User: The target is a bacterial plasmid maintenance system killer protein, and the binder is an 83-residue minibinder.

Target: MIKNFKDKETERLFKTGISKKLPSHIIKTAIRKLDMLDAAYEIKDLEIPPGNRLERLKGNLKEYYSIRINDQYRIIFKFEQGNAYDVQIIDYHK

Starting binder: MTKEEFDEVLEEFLEKYPSYRRIVDALLRAYRENGGKGAFRAVYSLTDPEEREEFESLFVHFLKRRFGDEAEEKIALFRELLQ

Predicted complex (target, then binder):
Amino acid sequence: MIKNFKDKETERLFKTGISKKLPSHIIKTAIRKLDMLDAAYEIKDLEIPPGNRLERLKGNLKEYYSIRINDQYRIIFKFEQGNAYDVQIIDYHK
Amino acid sequence: MTKEEFDEVLEEFLEKYPSYRRIVDALLRAYRENGGKGAFRAVYSLTDPEEREEFESLFVHFLKRRFGDEAEEKIALFRELLQ
């Protein structure tokens, strides 16, 4: 279950389905990926579908995981005991 | 799996994954109208390939959790509808 967000735009998108600041072409996919994050019981659930490209980040973000929206955008988050924290959509350029 | 059971399972899936409502509603309509093999293929041809692949993976995983040891039979039936 998603417990909190790092930024207000990601929170608005999840709670309302609307964002004026995020690119319009990623909105539907981003909502689907946020629903998957909210539904996860454990981190390995997010390996499905494999297109999520679930990975643990390194360096100063080593407590974070990411799942893919597209080649440019990802969702990053902390995950503990079935809950997601500090959820944020970021421009990742991958 | 009966039509009633299939409808119930898809509604349970939507409770966890509400963003797939459009594709699930379309699949339910196709099943009621045509039944049997191939009904879902027509709906899938009108659906974004990425969303379709996500739904297939998530629903198969959902069936595994919902039915445990009996899940493979349900998965096989679901895949037959996609022909």

Where do they meet?

Expert: The site centres on a target helix carrying positive R32 and K33, negative D35, and nonpolar M36 and A39. Beyond it lie the target's Y41, E42, D45, I48 and P49. The binder approaches mainly with its fourth helix and the loop after its first. Every structure and binding outcome here is computed, and none is measured.

User: The start is our running best. Below, replaced residues are always the binder's, and their partners the target's. The first step is R41P+V60I+H61I. H61 rests against I48, while R41 and V60 have no lasting partners. Does this make a weaker binder?

Expert: Yes, it is predicted to be weaker. The binder shifts and I61 meets A39 and D45, while P41 and I60 find no partners. The binder's K16 loses its hydrogen bonds to the target's A39 and Y41, and the binder's E50 gains a salt bridge to the target's K33. These exchanges don't clearly explain the decline.

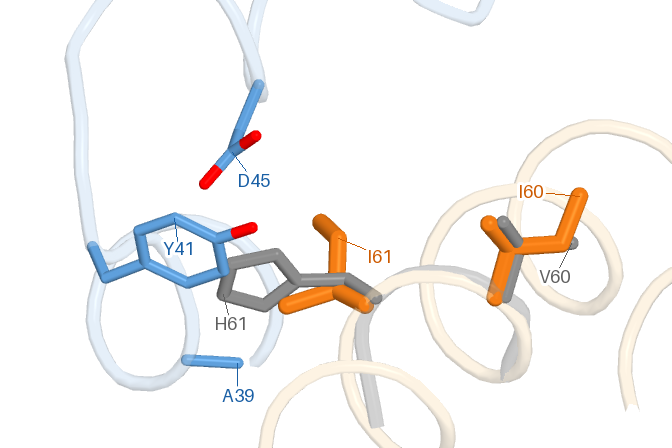
H61I and V60I near target A39, Y41 and D45, with the old binder laid onto the new pose, old side chains gray, new ones orange and target residues blue. Each close-up shows one of several predicted models, with close polar atoms joined by dashes; the text goes by what most predictions agree on, which may be fewer bonds.

User: In the loop, P18 touches D35, Y20 touches R32, and S19 both touches R32 and hydrogen-bonds to D35. Does P18R+S19D+Y20Q hold on as well as before?

Expert: No, it holds far less well in the prediction, with no dependable placement on the target. Aspartate at 19 may repel the target's D35, and glutamine lacks the ring that lay against R32.

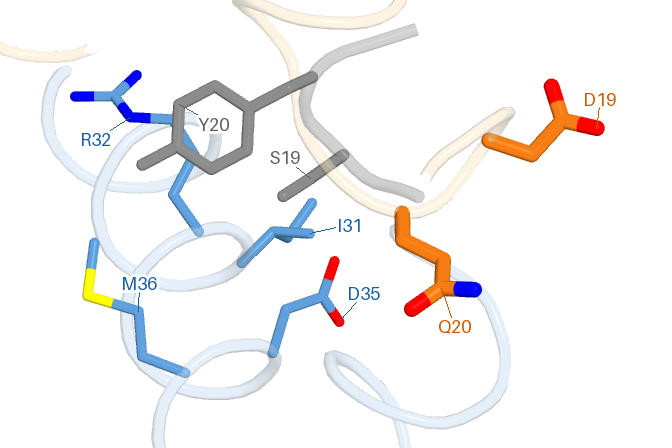
Y20Q and S19D laid onto the earlier pose, near target R32 and D35.

User: Y17 covers M36 and A39. E54 forms salt bridges with R32 and K33 and touches M36 and P49. R65 lies against Y41 and pairs with E42 and D45. Is Y17P+E54M+R65K better than the running best?

Expert: No, it is a far poorer binder as modelled, and its position is uncertain. Methionine cannot form salt bridges, a plausible cause, though proline also constrains the loop.

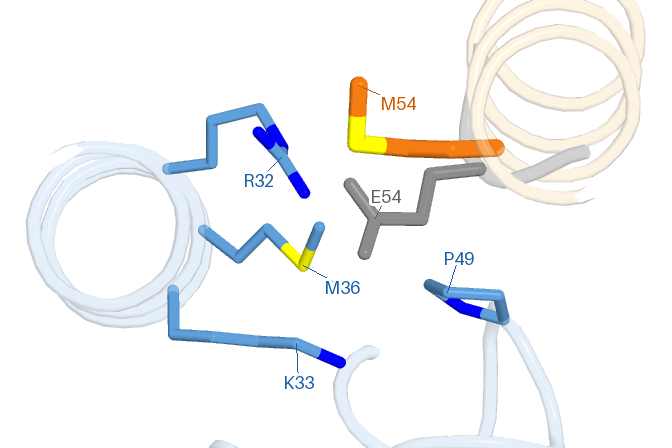
E54M laid onto the earlier pose, near target R32 and K33.

User: E50 only grazes R68 and I69, while E54 pairs with R32 and K33. What would you expect E50D+E54D to do to binding?

Expert: Probably weaken it greatly. No reliable complex emerges. Both replacements keep their charge and lose one carbon, so the earlier contacts offer no clear explanation.

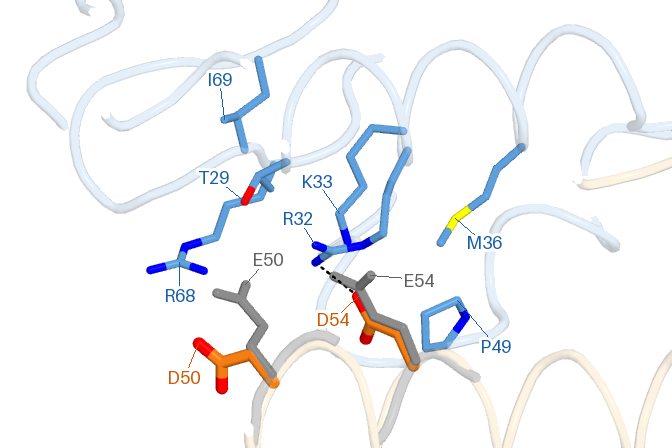
E54D and E50D, with target R32, K33, R68 and I69.

User: L58 sits against M36 and P49, H61 against I48, and E50 at the fringe. In the model, does E50D+L58Q+H61R tighten or loosen the complex?

Expert: It loosens the modelled complex sharply, leaving the arrangement unresolved. Polar glutamine and charged arginine probably suit these nonpolar partners poorly.

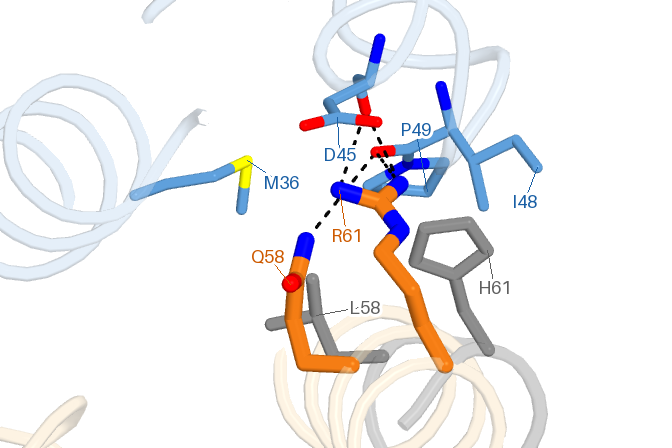
L58Q and H61R, with target M36, I48 and P49.

User: Y17F+E54Q changes the ring over M36 and A39 and the acid facing R32 and K33. Is the binder weaker?

Expert: Yes, much weaker by prediction, with no trustworthy binding geometry. Glutamine has nearly glutamate's shape but no charge, suggesting that charge matters at 54. The lost tyrosine hydroxyl could also contribute.

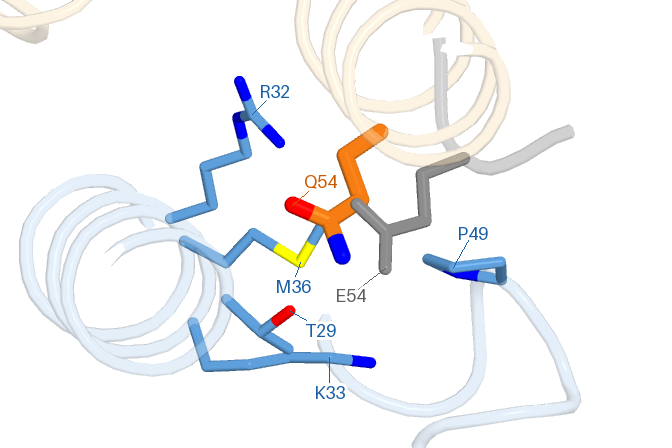
E54Q, with target R32, K33 and M36.

User: With Y17 on M36 and A39, and P18 on D35, does Y17M+P18H keep the same hold?

Expert: No, its predicted hold is weaker. M17 reaches A39 but not M36, H18 only brushes D35, and the binder's K16 loses its hydrogen bond to the target's A39 backbone. The two original rings may fit this helix more snugly.

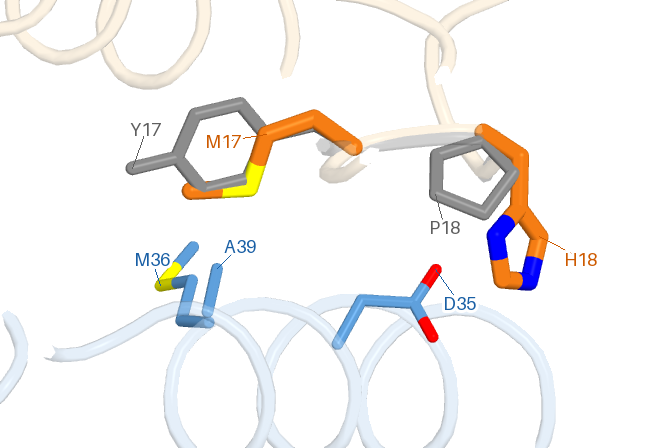
Y17M and P18H, with target D35, M36 and A39.

User: Y20 and E51 both lean on R32, and D48 has no regular partner. Does Y20R+D48I+E51D beat the running best?

Expert: No, it is predicted to be far poorer, and cannot be placed with confidence. Arginine at 20 would bring positive charge beside the target's R32, so repulsion is one possibility.

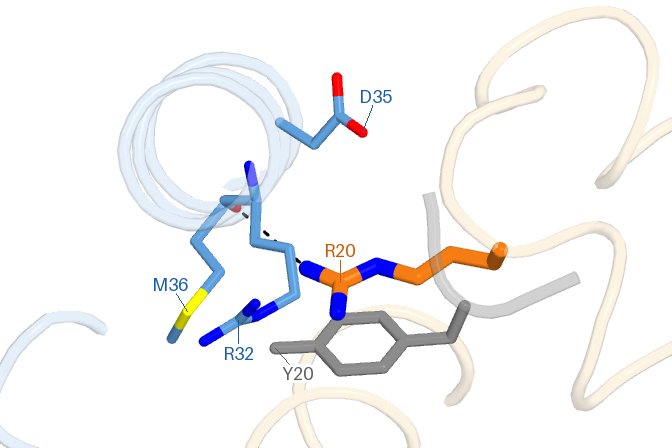
Y20R, with target R32, D35 and M36.

User: S19 hydrogen-bonds to D35, E54 pairs with R32 and K33, and R65 with E42 and D45. What should S19I+E54D+R65K do?

Expert: It is expected to weaken binding severely, and no clear docking results. Three polar contact points change together, and the loss cannot be assigned to any one.

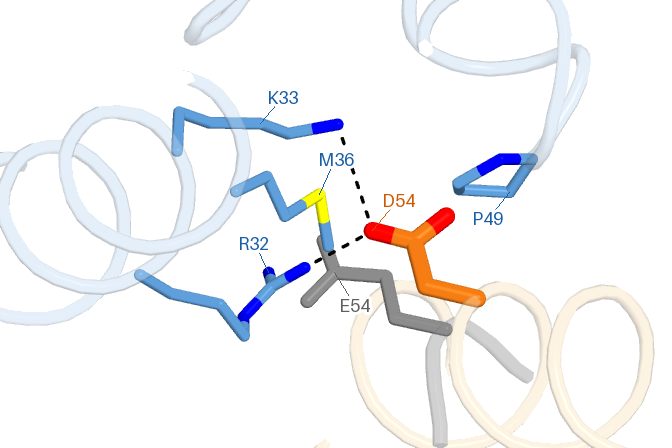
E54D, with target R32, K33 and M36.

User: Does E50D+L58D+R65W tighten or loosen things? E50 is marginal, L58 meets M36 and P49, and R65 pairs with E42 and D45.

Expert: The computed complex is far looser, without a settled orientation. Burying aspartate against nonpolar groups is likely costly, and tryptophan cannot form arginine's salt bridges.

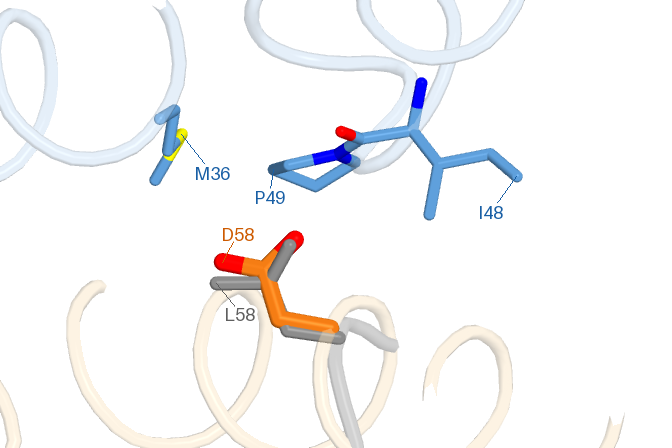
L58D laid onto the earlier pose, near target M36, I48 and P49.

User: P18 touches D35, S57 touches P49, and L58 touches M36 and P49. Does P18R+S57W+L58Y weaken the binder?

Expert: Yes, the predicted loss is large, and where it would sit is unclear. Two bulky neighbouring rings may crowd the target around P49.

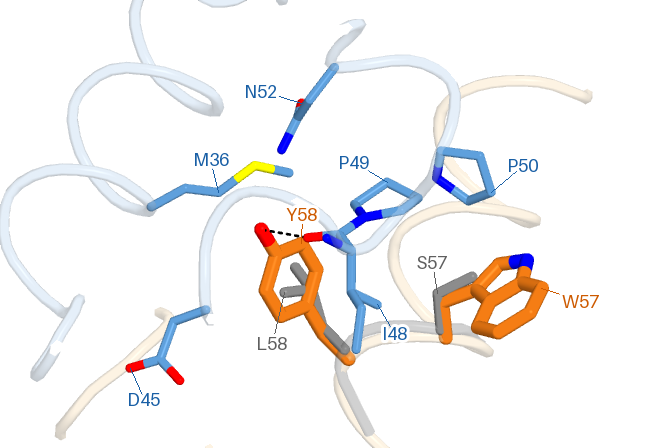
L58Y and S57W, with target M36, I48 and P49.

User: P18 and S19 meet D35, and R65 meets Y41, E42 and D45. Does P18I+S19D+R65Y hold on equally well?

Expert: No, far less well in the model, which finds no convincing fit. Again an acid would face the target's D35, and position 65 also loses its charge.

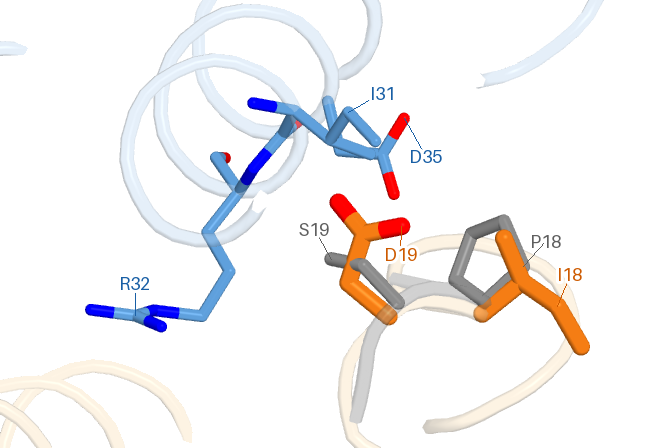
S19D and P18I laid onto the earlier pose, near target I31, R32 and D35.

User: E54R+L58Y replaces the partner of R32 and K33 and the leucine on M36 and P49. Is it better than the running best?

Expert: No, it is computed to be much poorer, with no credible bound arrangement. Reversing the charge at 54 probably turns attraction into repulsion, and tyrosine may add crowding.

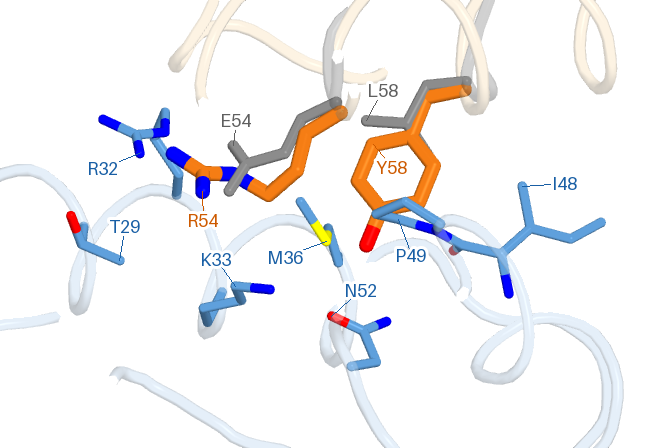
E54R and L58Y laid onto the earlier pose, near target R32, K33, M36 and P49.

User: Y20 lies on R32, and R65 pairs with E42 and D45. What do you expect from Y20N+R65E?

Expert: Probably much weaker binding, and the docking is uncertain. Glutamate would face two target acids, while asparagine offers R32 less surface than tyrosine does.

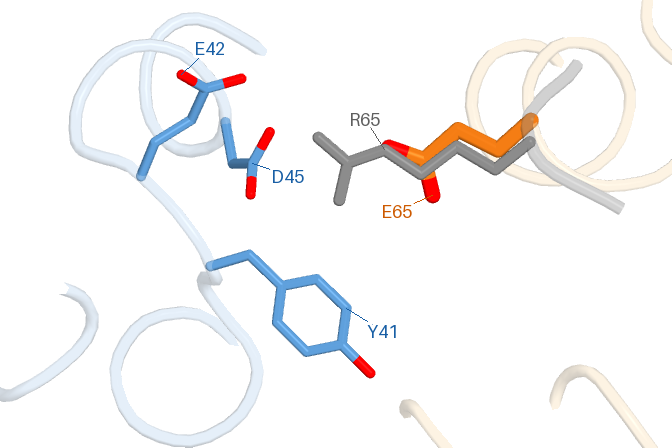
R65E, with target Y41, E42 and D45.

User: E54A+R65K alters the salt-bridging residues facing R32 and K33 on one side, and E42 and D45 on the other. Tighter or looser?

Expert: Far looser in the prediction, with no well-defined complex. Lysine preserves a charge whereas alanine removes one, making position 54 the likelier cause.

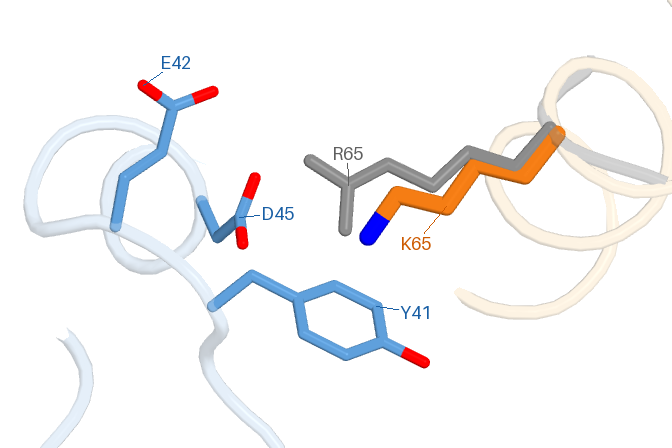
R65K laid onto the earlier pose, near target Y41, E42 and D45.

User: E54 pairs with R32 and K33, H61 touches I48, and R65 meets Y41, E42 and D45. Does E54D+H61L+R65K make a weaker binder?

Expert: Not weaker; it is predicted to be stronger, and becomes the running best. The binder shifts. D54 keeps both salt bridges and touches M36, L61 settles against A39 and D45, and K65 retains only Y41. The binder's Y17 moves from M36 to D35, its E53 meets P49, its S57 meets I48, and its K16 loses both hydrogen bonds.

E54D and R65K fared badly alongside S19I, so leucine may support a seating that suits the shorter acid. Yet H61I reached the same target residues in a poorer design, so those contacts alone don't explain the gain.

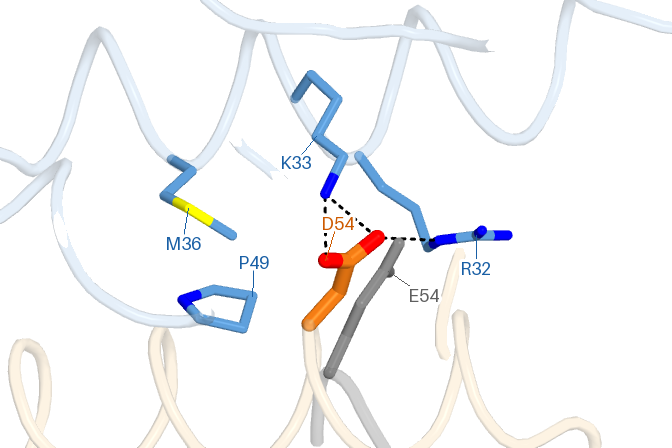
E54D, with target R32, K33, M36 and P49.

User: Now D54 pairs with R32 and K33, L61 rests on A39 and D45, and K64 has no lasting partner. Does D54A+L61A+K64I hold on as well as this running best?

Expert: No, its predicted hold is far weaker, and its placement is unreliable. The alanines remove both the charge and much of the nonpolar surface, and either loss could be responsible.

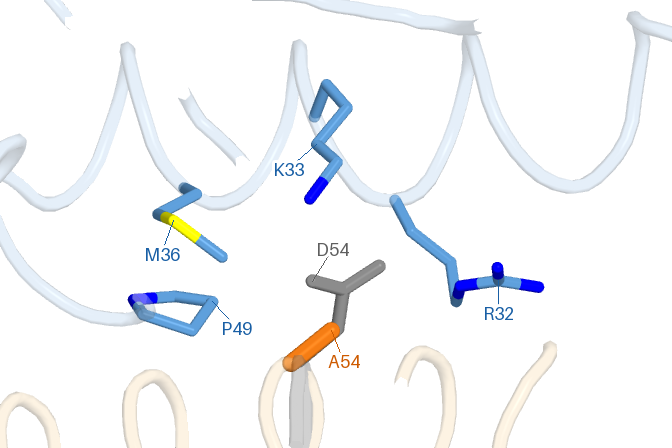
D54A laid onto the earlier pose, near target R32, K33 and M36.

User: In the running best, S19 only skims I31, R32 and D35, and E70 makes no consistent contact. Is S19I+E70R a better binder?

Expert: Yes, it is better as modelled, and both replacements carry forward. I19 nestles against K28, I31 and R32, while R70 has no steady partner. Isoleucine probably adds packing against I31 and the carbon stems of the two basic residues. With serine already making little contact, there may be little to lose, unlike when S19I appeared earlier. An indirect effect of R70 remains possible.

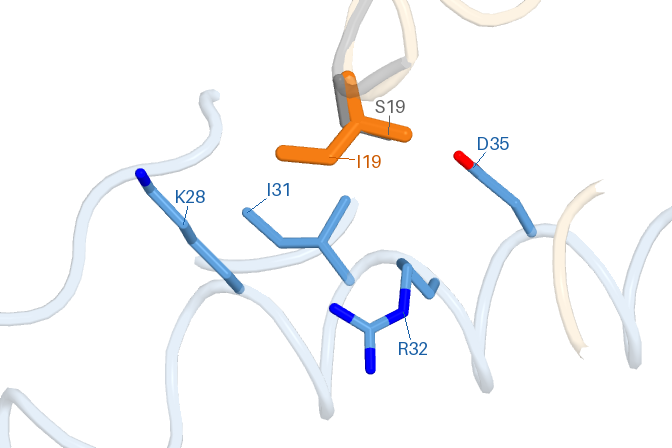
S19I, with target K28, I31, R32 and D35.

User: Which design is best overall?

Expert: The one carrying S19I+E54D+H61L+R65K+E70R. Its predicted binding is far better than the start's, and its modelled interface is confident.

Final binder: MTKEEFDEVLEEFLEKYPIYRRIVDALLRAYRENGGKGAFRAVYSLTDPEEREDFESLFVLFLKKRFGDRAEEKIALFRELLQ

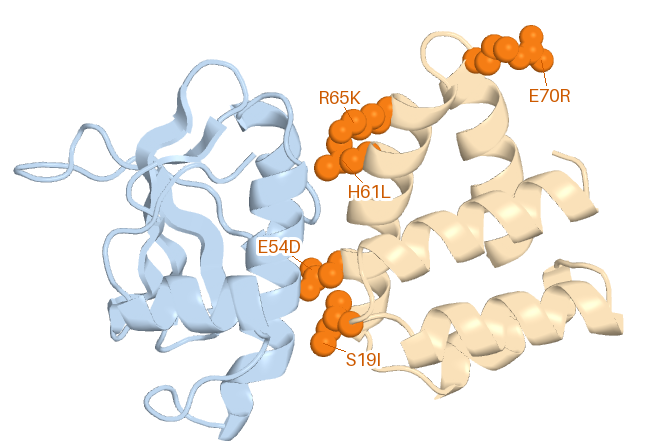
The whole final complex, with the target pale blue, the binder pale orange and side chains that differ from the start as orange spheres.

User: What does this target want from a binder?

Expert: The predictions favor an acid at binder position 54, facing the target's R32 and K33. Every variant without one fares far worse, although each has other replacements too. In the final arrangement they also favor nonpolar side chains: isoleucine at 19 against the target's K28, I31 and R32, and leucine at 61 against its A39 and D45.

The binder's Y17 and L58 rest on the target's D35, its Y20 and E51 on R32, its E53 on P49 and its S57 on I48. The starting salt bridges from binder position 65 appear dispensable in this arrangement.

The predictions discourage an acid at 19, polar or charged residues at 58, bulky rings at 57 and 58, and giving up the tyrosines at 17 and 20. These preferences all come from combined replacements, and context matters: S19I, E54D and R65K fare badly as a trio on the starting binder, yet all three belong to the best predicted design.